Designing a minibinder against the endoribonuclease YbeY

The binder covered a stretch of Rhodospirillaceae YbeY made up of several strands, one face of a helix and the neighbouring loops. Hydrophobic side chains lay among polar and charged ones across this surface, and the 85-residue binder met it mainly with three strands of its own. All structures and binding outcomes described here were computed, and none was measured.

Target sequence: MHKTTIEVKVDYNKWYGASSEIVEVCKETILTVLNSELTPIISPSDQISILLTTDEQMGRLNKCYRGKNKPTNVLSFASGLKKVKDIPVFLGDIALGYSIALEESIKADIPFIDHIQHLLIHGCLHILGFDHENDIEAKKMENIEINILKNLGINNPYRTLLPT

Starting binder sequence: NEEELEKLRQAALKKVQEKSPELGVANALIILLGEHEGESLFSVRFYYADGSVAVWFPIILPSALSIEEKAEEMYKRAVEEFAKQ

Computed backbone of the complex, before any changes:
């Protein structure tokens, strides 16, 4: 059985302040999404990348990607590549901005590491084709997020509003 | 366009293989994620022969750079990423 490759890049050392094991936390979080019965079945050899970076870099990425010159908490870059049988597929990238994510966790009074894991789940679901462009889809996506977070031992964050 | 993106992929891969053959890179994937105000955002991945990821990075480059100039910048960044391992 192939294992999904999850590559994590930490280009801002303060991320290790959230956890000395932040790389492994990211990998565990994404694997929990990919192994969920509530998400599409993917090839064991498919690939996802995570960038843990600064708000400044997120601003530059957001400008180039969405045309918005401002920091954001998470960006998801779906590859758009179709899955071909027996060939590993790059599914997409997820980027997180440090300071805005930390500020959100403080405002919501939740552990920073829990908020990071929620943002990763959210970003991964976007890569897998979920969206929240209407109320029905938004509620469906929220319910999936809540279930996955529960499997990680994390409280339902939708009692505290999450900007999206 | 996709023809130019394939030329960029081939040029970047060739630069890594010719200038740093010891890194063992066998393949590349380049995705144009977006363009805005004269800048292009790429997701760049280089692979070993077994299909495992050697290095990966997002990169923002001036859209006006030639394919060779973009490939050179991707090569330089790849070398930096390998040095971090």
């Amino acid at each position: 059985m192939h294992k999904t490759t999850i590559e994590v890049k930490v280009d801002y050392n303060k991320w290790y302040g959230a956890s000395s094991e932040i790389v492994e936390v990211c990998k565990e979080t994404i694997l929990t999404v990919l192994n969920s019965e509530l998400t599409p079945i993917i090839s064991p050899s498919d690939q996802i990348s995570i960038l843990l970076t600064t708000d400044e870099q997120m601003g530059r990425l957001n400008k180039c990607y969405r045309g918005k010159n401002k920091p954001t908490n998470v960006l998801s870059f779906a590859s758009g590549l179709k899955k071909v049988k027996d060939i590993p597929v790059f599914l997409g990238d997820i980027a997180l901005g440090y300071s805005i994510a930390l500020e959100e966790s403080i405002k919501a009074d939740i552990p920073f590491i829990d908020h990071i894991q929620h943002l990763l789940i959210h970003g991964c679901l976007h890569i897998l084709g979920f969206d929240h462009e209407n109320d029905i889809e938004a509620k469906k996506m929220e319910n999936i997020e809540i279930n996955i977070l529960k499997n990680l031992g994390i409280n339902n964050p939708y009692r505290t509003l999450l900007p999206t | 366009n996709e023809e130019e993106l394939e030329k960029l992929r081939q040029a970047a891969l060739k630069k890594v293989q010719e200038k740093s053959p010891e890194l063992g890179v066998a393949n590349a994937l380049i995705i144009l994620l977006g363009e805005h105000e004269g800048e292009s955002l790429f997701s760049v991945r280089f692979y070993y022969a077994d299909g495992s990821v050697a290095v990966w990075f997002p990169i923002i480059l001036p859209s006006a750079l030639s394919i060779e100039e973009k490939a050179e910048e991707m090569y330089k960044r790849a070398v930096e990423e390998f040095a971090k391992q």

Each mutant carried one or two edits to the binder and was compared with the current lead, which at first was the starting design.

The first mutant carried R45->E. Binder R45, on the second strand, had hydrogen-bonded to target S49 and rested against target F90. Predicted binding strength was far lower than for the current lead. The glutamate still met F90 and found a hydrogen bond to target Q47, but it lost S49 and brought a negative charge close to target D93. Repulsion between the two carboxylates was a likely cause.

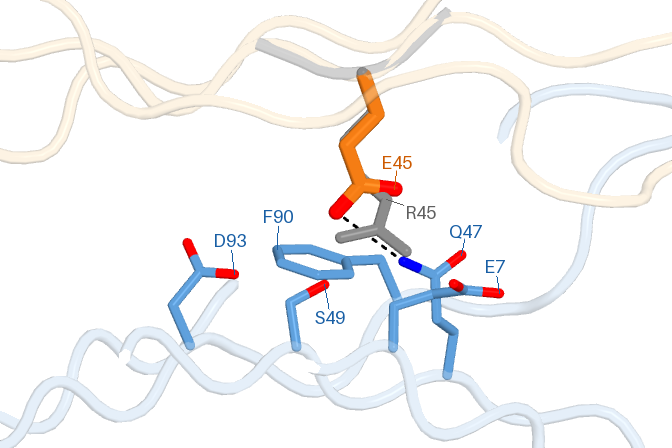
R45->E with target Q47, S49, F90 and D93, showing the old side chain in gray, the new one in orange and target residues in blue. Dashes in these pictures mark polar contacts in a single prediction; the description keeps to bonds found in a majority of the models.

G34->Y replaced a first-strand glycine that only grazed target C64. This mutant was predicted to bind much less strongly. It could not be placed reliably on the target, so there were no new contacts to interpret. A large ring may have had no room there, or the strand may have needed the backbone freedom of glycine.

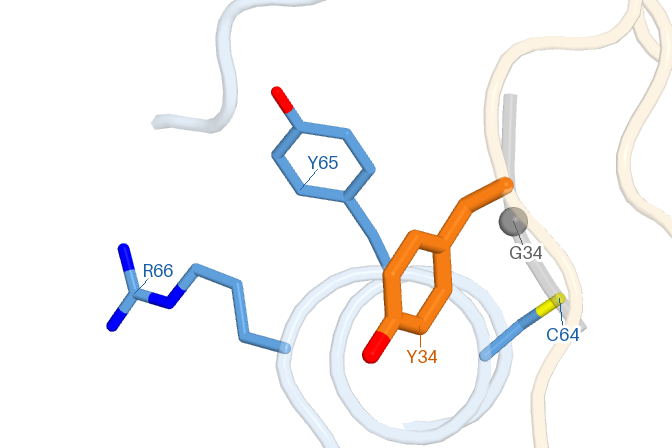
G34->Y with target C64, Y65 and R66.

E81->R reversed a charge on the binder's second helix, where the glutamate had formed a salt bridge with target K9. The edit hurt modelled binding. The arginine made a salt bridge with target D11, but it lay against the like-charged K9, and the backbone hydrogen bond from binder W56 to K9 disappeared. The new ion pair apparently did not make up for the disturbance around K9.

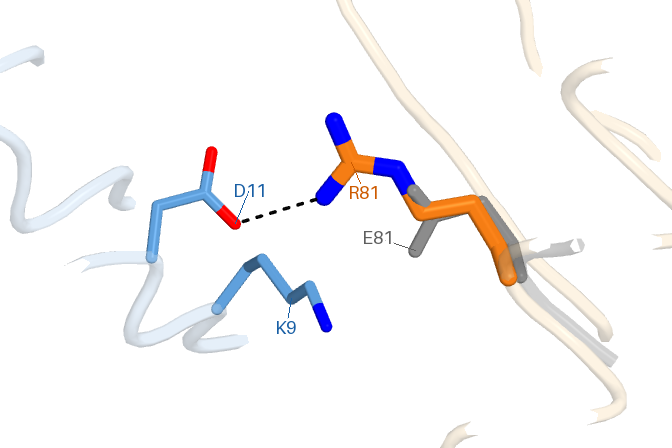
E81->R with target K9 and D11.

E35->Q and W56->F were made together. Binder E35 had shared a backbone hydrogen bond with target C64. Binder W56, on the third strand, had lain against target K9, S49, I50, L51 and D93, with hydrogen bonds to K9 and D93. Predicted binding after these edits was stronger, and the mutant became the current lead. Q35 kept the backbone bond, while F56 held no consistent contact. Binder V55 and F57 now reached target E7 and L51 respectively, but the bonds from binder R45 to S49 and from binder E81 to K9 were lost. These contacts did not explain the gain, and neither edit could be credited alone.

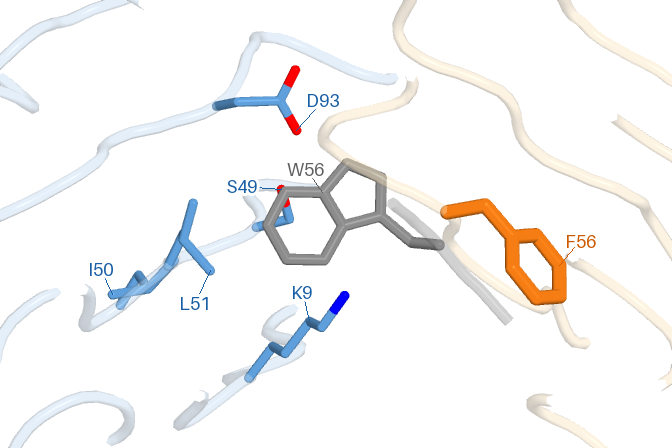
W56->F with target K9, S49, I50, L51 and D93.

The next mutant combined Y47->L with I60->E. Binder Y47 had made only light contact with target Q47 and F90, while binder I60 had leaned on R60 and C64 of the target helix. With these edits the modelled complex weakened greatly. L47 had no lasting contact, and E60 kept C64 but left target R60 without forming a salt bridge. Binder F57 also lost target L51 and F77. A charge in place of a hydrophobic contact may have been costly, though the lost tyrosine could also have mattered.

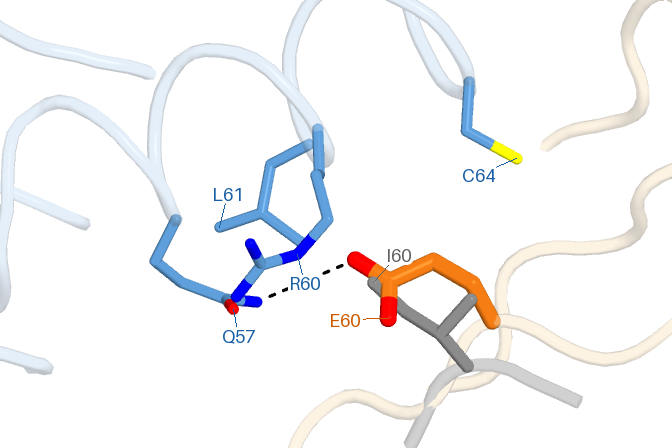
I60->E with target Q57, R60, L61 and C64.

P58->L changed a third-strand proline that had touched target L51 and L61. It was predicted to be an improvement and was carried into the current lead. The leucine gave up L51, kept L61 and extended to target F77 and D93. Binder L33 and L41 gained contact with target Y65, and binder R45 recovered its bond to S49, although binder Q35 lost its backbone bond. Leucine probably filled the hydrophobic space by L61 and F77 more fully, and it may also have suited a strand better than proline.

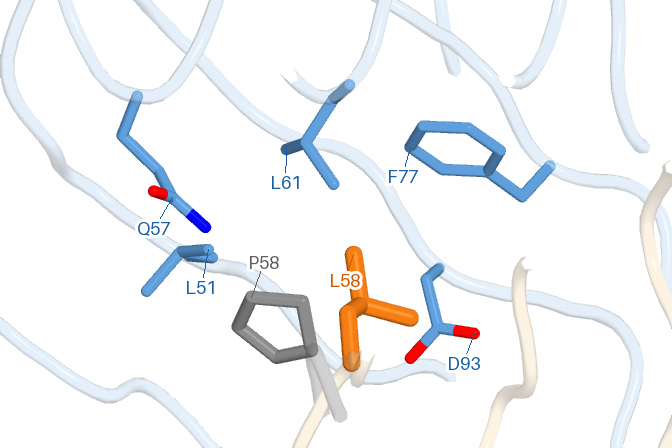
P58->L with target L51, L61, F77 and D93.

L58->Q put a polar side chain of similar size in place of the leucine lying against target L61, F77 and D93. Computed binding strength was lower than for the current lead. The glutamine hydrogen-bonded to D93 but lost the hydrophobic contacts. This suggested that covering L61 and F77 was worth more than a polar bond to the aspartate.

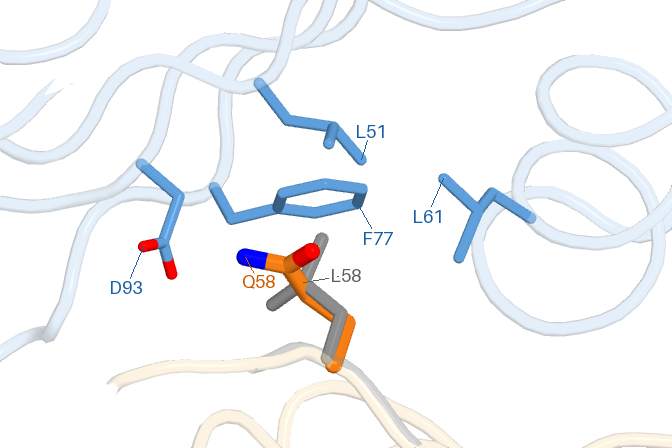
L58->Q with target L51, L61, F77 and D93.

Q10->E altered a residue on the binder's first helix that had no persistent contact with the target. The mutant was expected to bind about as strongly, and the edit was not kept. The glutamate made no contact either, so the added charge was presumably too remote to matter.

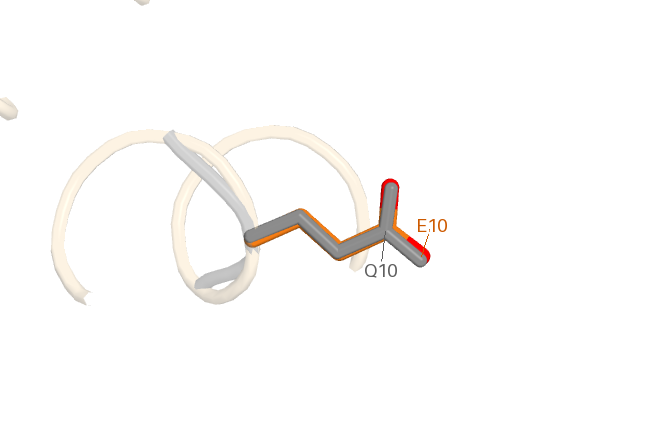
Q10->E, with no target residue near enough to be drawn.

I31->N and L41->I came as a pair. Binder I31 had rested on target S79 and F90, and binder L41 on target L61, C64, Y65 and F77. Together the edits badly hurt predicted binding. N31 only skimmed S79, L81 and F90 of the target, and I41 no longer reached F77. Contacts of binder L33 with Y65 and of binder I60 with C64 also went, as did the backbone bond from binder F56 to target K9. Polarity at 31 and earlier branching at 41 may each have loosened the hydrophobic fit.

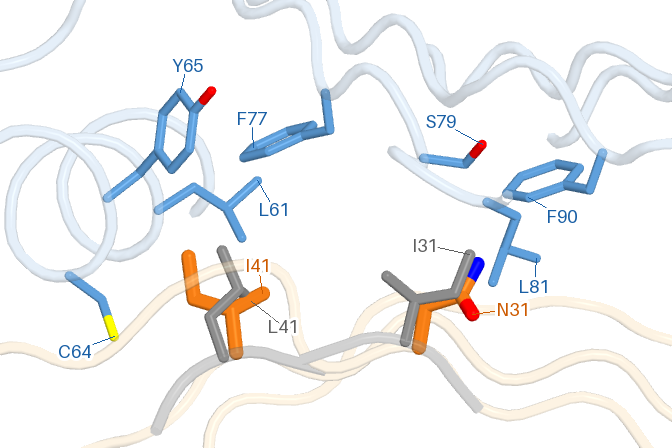
L41->I and I31->N with target L61, C64, Y65, F77, S79 and F90.

L41->W and R45->W placed two tryptophans on the second strand. Binder L41 had sat among target L61, C64, Y65 and F77, and binder R45 had bonded to target S49 beside F90. Modelled binding after these edits was far weaker. No dependable arrangement of the complex emerged. Crowding by one or both rings was plausible, but there were no contacts to confirm it.

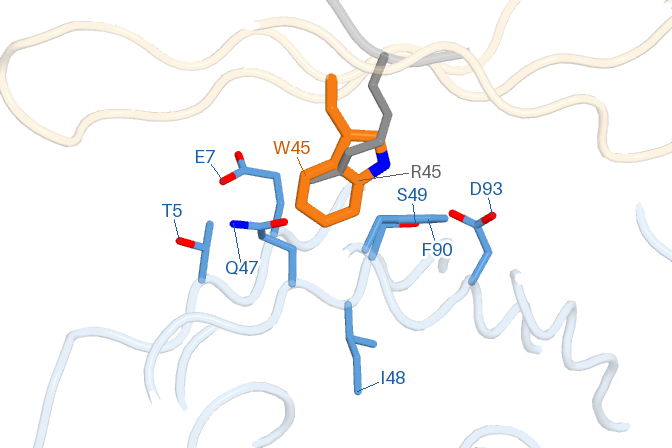
R45->W with target Q47, S49, F90 and D93.

L58->H was paired with E81->Q. Binder L58 had covered target L61, F77 and D93, and binder E81, in the current lead, again held a salt bridge with target K9. With both edits the predicted complex weakened sharply. The histidine kept L61 and hydrogen-bonded to D93 but lost F77, while Q81 kept only a hydrogen bond to K9. As with glutamine at 58, a polar bond seemed a poor trade for F77, and the missing ion pair may have added to the loss.

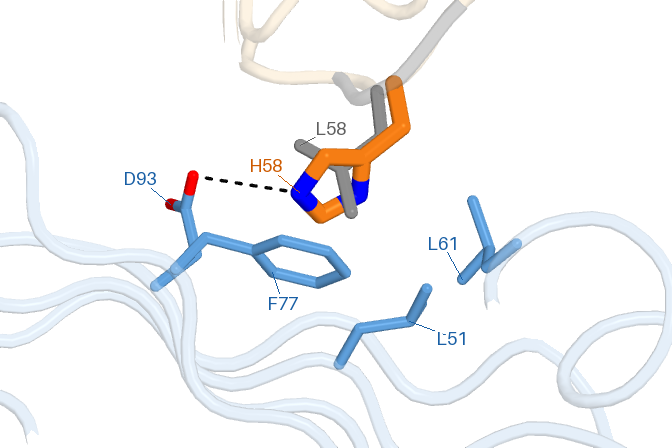
L58->H with target L51, L61, F77 and D93.

F56->W and L58->F enlarged two third-strand residues. In the current lead, binder F56 had settled against target E7, K9 and S49, with a backbone bond to K9, and binder L58 met target L61, F77 and D93. The pair was a wash in the predictions and was not kept. W56 added target I50 and L51, and F58 also added L51. However, binder L33 and L41 lost target Y65, and binder I60 lost target L61. Gains on the target's strand may have been offset along its helix.

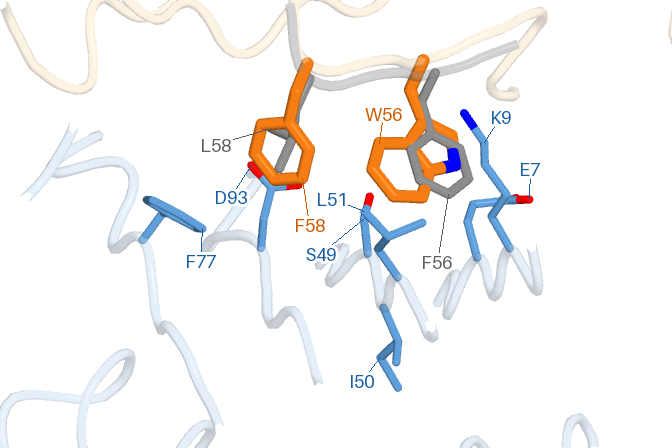
F56->W and L58->F with target E7, K9, S49, I50, L51, F77 and D93.

S43->R came with V53->I. Binder S43, on the second strand, had hydrogen-bonded to target D93, and binder V53, in a loop, had touched target E7. Predicted binding strength fell far below that of the current lead. I53 kept E7, while R43 formed a salt bridge with D93, bonded to the backbone of target F77 and pressed against target F90. Yet binder L41 lost target Y65, and binder L58 lost D93. The long arginine may have displaced its neighbours, although its effect was not isolated.

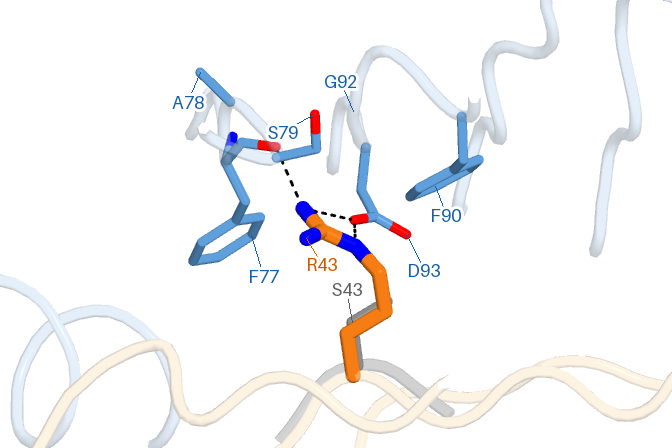
S43->R with target F77, F90 and D93.

S43->N and E81->L replaced the serine bonded to target D93 and the glutamate paired with target K9. This mutant was expected to bind less strongly. N43 kept the hydrogen bond and reached target F90, but binder L58 again lost D93. L81 scarcely met K9. Either the missing salt bridge or the extra bulk at 43 could have been responsible.

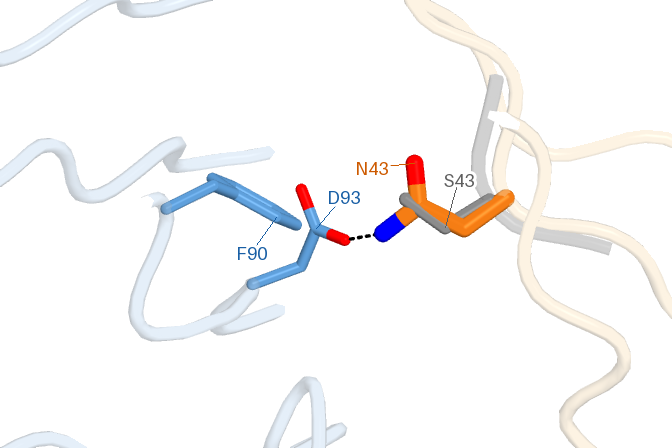
S43->N with target F90 and D93.

F57->L and L58->R changed adjacent binder residues. F57 had merely brushed target K9, whereas L58 had lain against target L61, F77 and D93. The edits did great harm to computed binding. The complex had no trustworthy geometry, leaving the cause uncertain. A charge beside L61 and F77 would fit the losses seen with other polar residues at 58, but the smaller residue at 57 might also have unsettled the binder's fold.

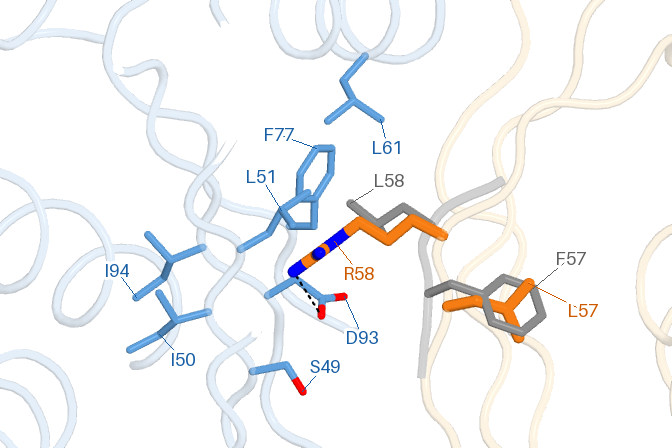
L58->R and F57->L with target L51, L61, F77 and D93.

L23->H was combined with F56->W. Binder L23 lay in a loop with no regular target contact, and binder F56 touched target E7, K9 and S49. Predicted binding after these edits was stronger, and both passed into the current lead. H23 stayed clear of the target. W56 kept the phenylalanine's contacts and its backbone bond to K9 and added target I50 and L51, this time with no losses along the target helix. The broader ring was a plausible source of the gain, but an indirect effect of H23 could not be excluded.

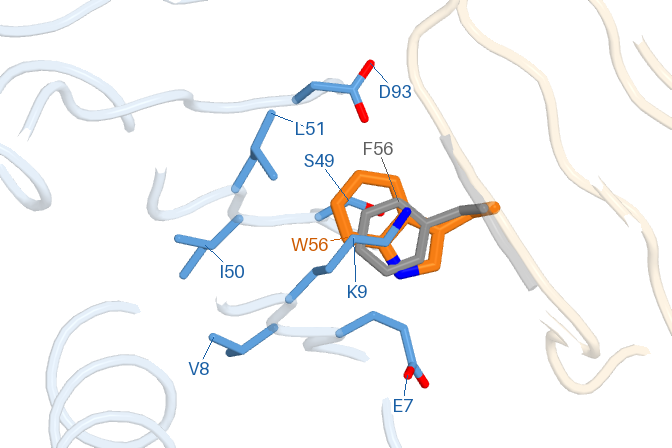
F56->W with target E7, K9, S49, I50 and L51.

Q35->E and W56->F were then made together. Binder Q35 had only a glancing contact with target C64, and binder W56 spanned target E7, K9, S49, I50 and L51. With these edits the modelled complex weakened. E35 touched C64 just as lightly, while F56 gave up I50 and L51. The smaller ring may have cost binding, but the same W56->F edit had accompanied a predicted gain when paired with E35->Q. A preference for glutamine at 35 would fit both results, though its contacts offered no reason for one.

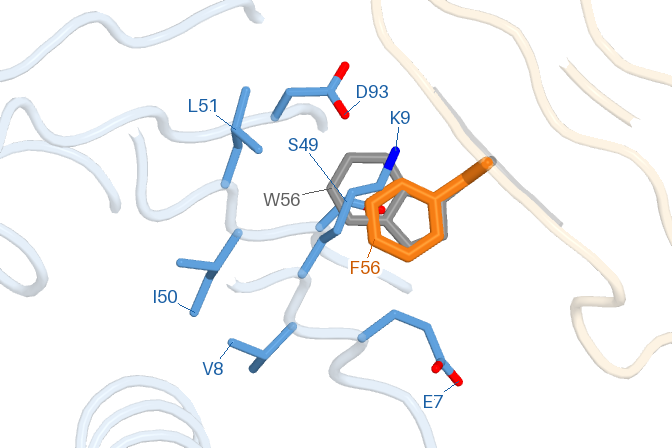
W56->F with target E7, K9, S49, I50 and L51.

S43->K and I60->V changed the serine bonded to target D93 and the isoleucine lying along target R60, L61 and C64. The pair was predicted to be a setback. K43 made a salt bridge with D93, bonded to target S49 and touched target F90, but binder L58 lost D93, as it had with each larger residue at 43. V60 retained only a faint contact with C64. Crowding at 43 and reduced cover of the target helix may both have contributed.

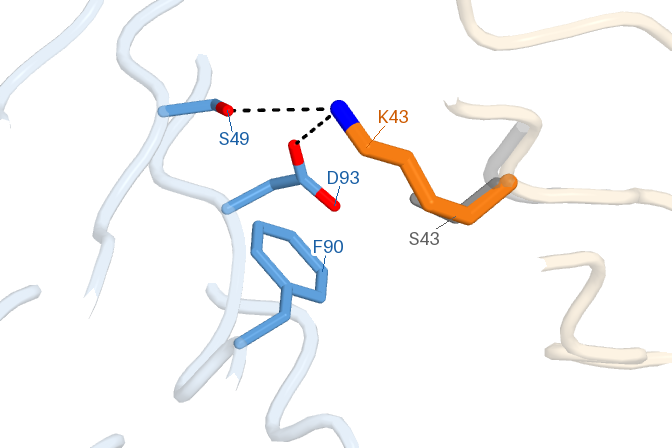
S43->K with target S49, F90 and D93.

The best design overall was the mutant that gained L23->H and F56->W. It differed from the start by L23->H, E35->Q and P58->L, with position 56 back at tryptophan. It was predicted to bind far better than the starting design, and its interface was modelled with confidence.

Final binder sequence: NEEELEKLRQAALKKVQEKSPEHGVANALIILLGQHEGESLFSVRFYYADGSVAVWFLIILPSALSIEEKAEEMYKRAVEEFAKQ

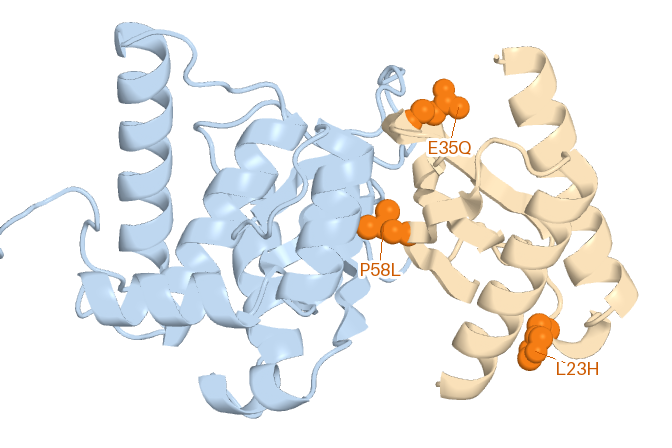
The whole final complex, with the target in pale blue, the binder in pale orange and side chains that differ from the start as orange spheres.

The predictions favored hydrophobic cover of target L61, C64, Y65 and F77, supplied by binder L33, L41, L58 and I60, with binder L29 and I31 over target F90. The clearest single gain was leucine at 58. Phenylalanine was tolerated there alongside W56, while every mutant with a polar or charged residue at 58 fared worse. With L58 in place, the predictions leaned toward tryptophan at 56 across target K9, S49, I50 and L51, and toward glutamine at 35, although neither was tested alone.

Among the polar positions, the predictions favored a small hydrogen-bonding serine at binder 43 for target D93, arginine at 45 for target Q47 and S49, and glutamate at 81 for target K9. They went against like charges near D93 or K9 and against a large ring in place of binder G34. On the weaker evidence of paired edits, they also went against longer side chains at 43, reshaping L41, shortening I60, and polar residues at 31 or 60. New salt bridges did not rescue mutants that disturbed the surrounding fit.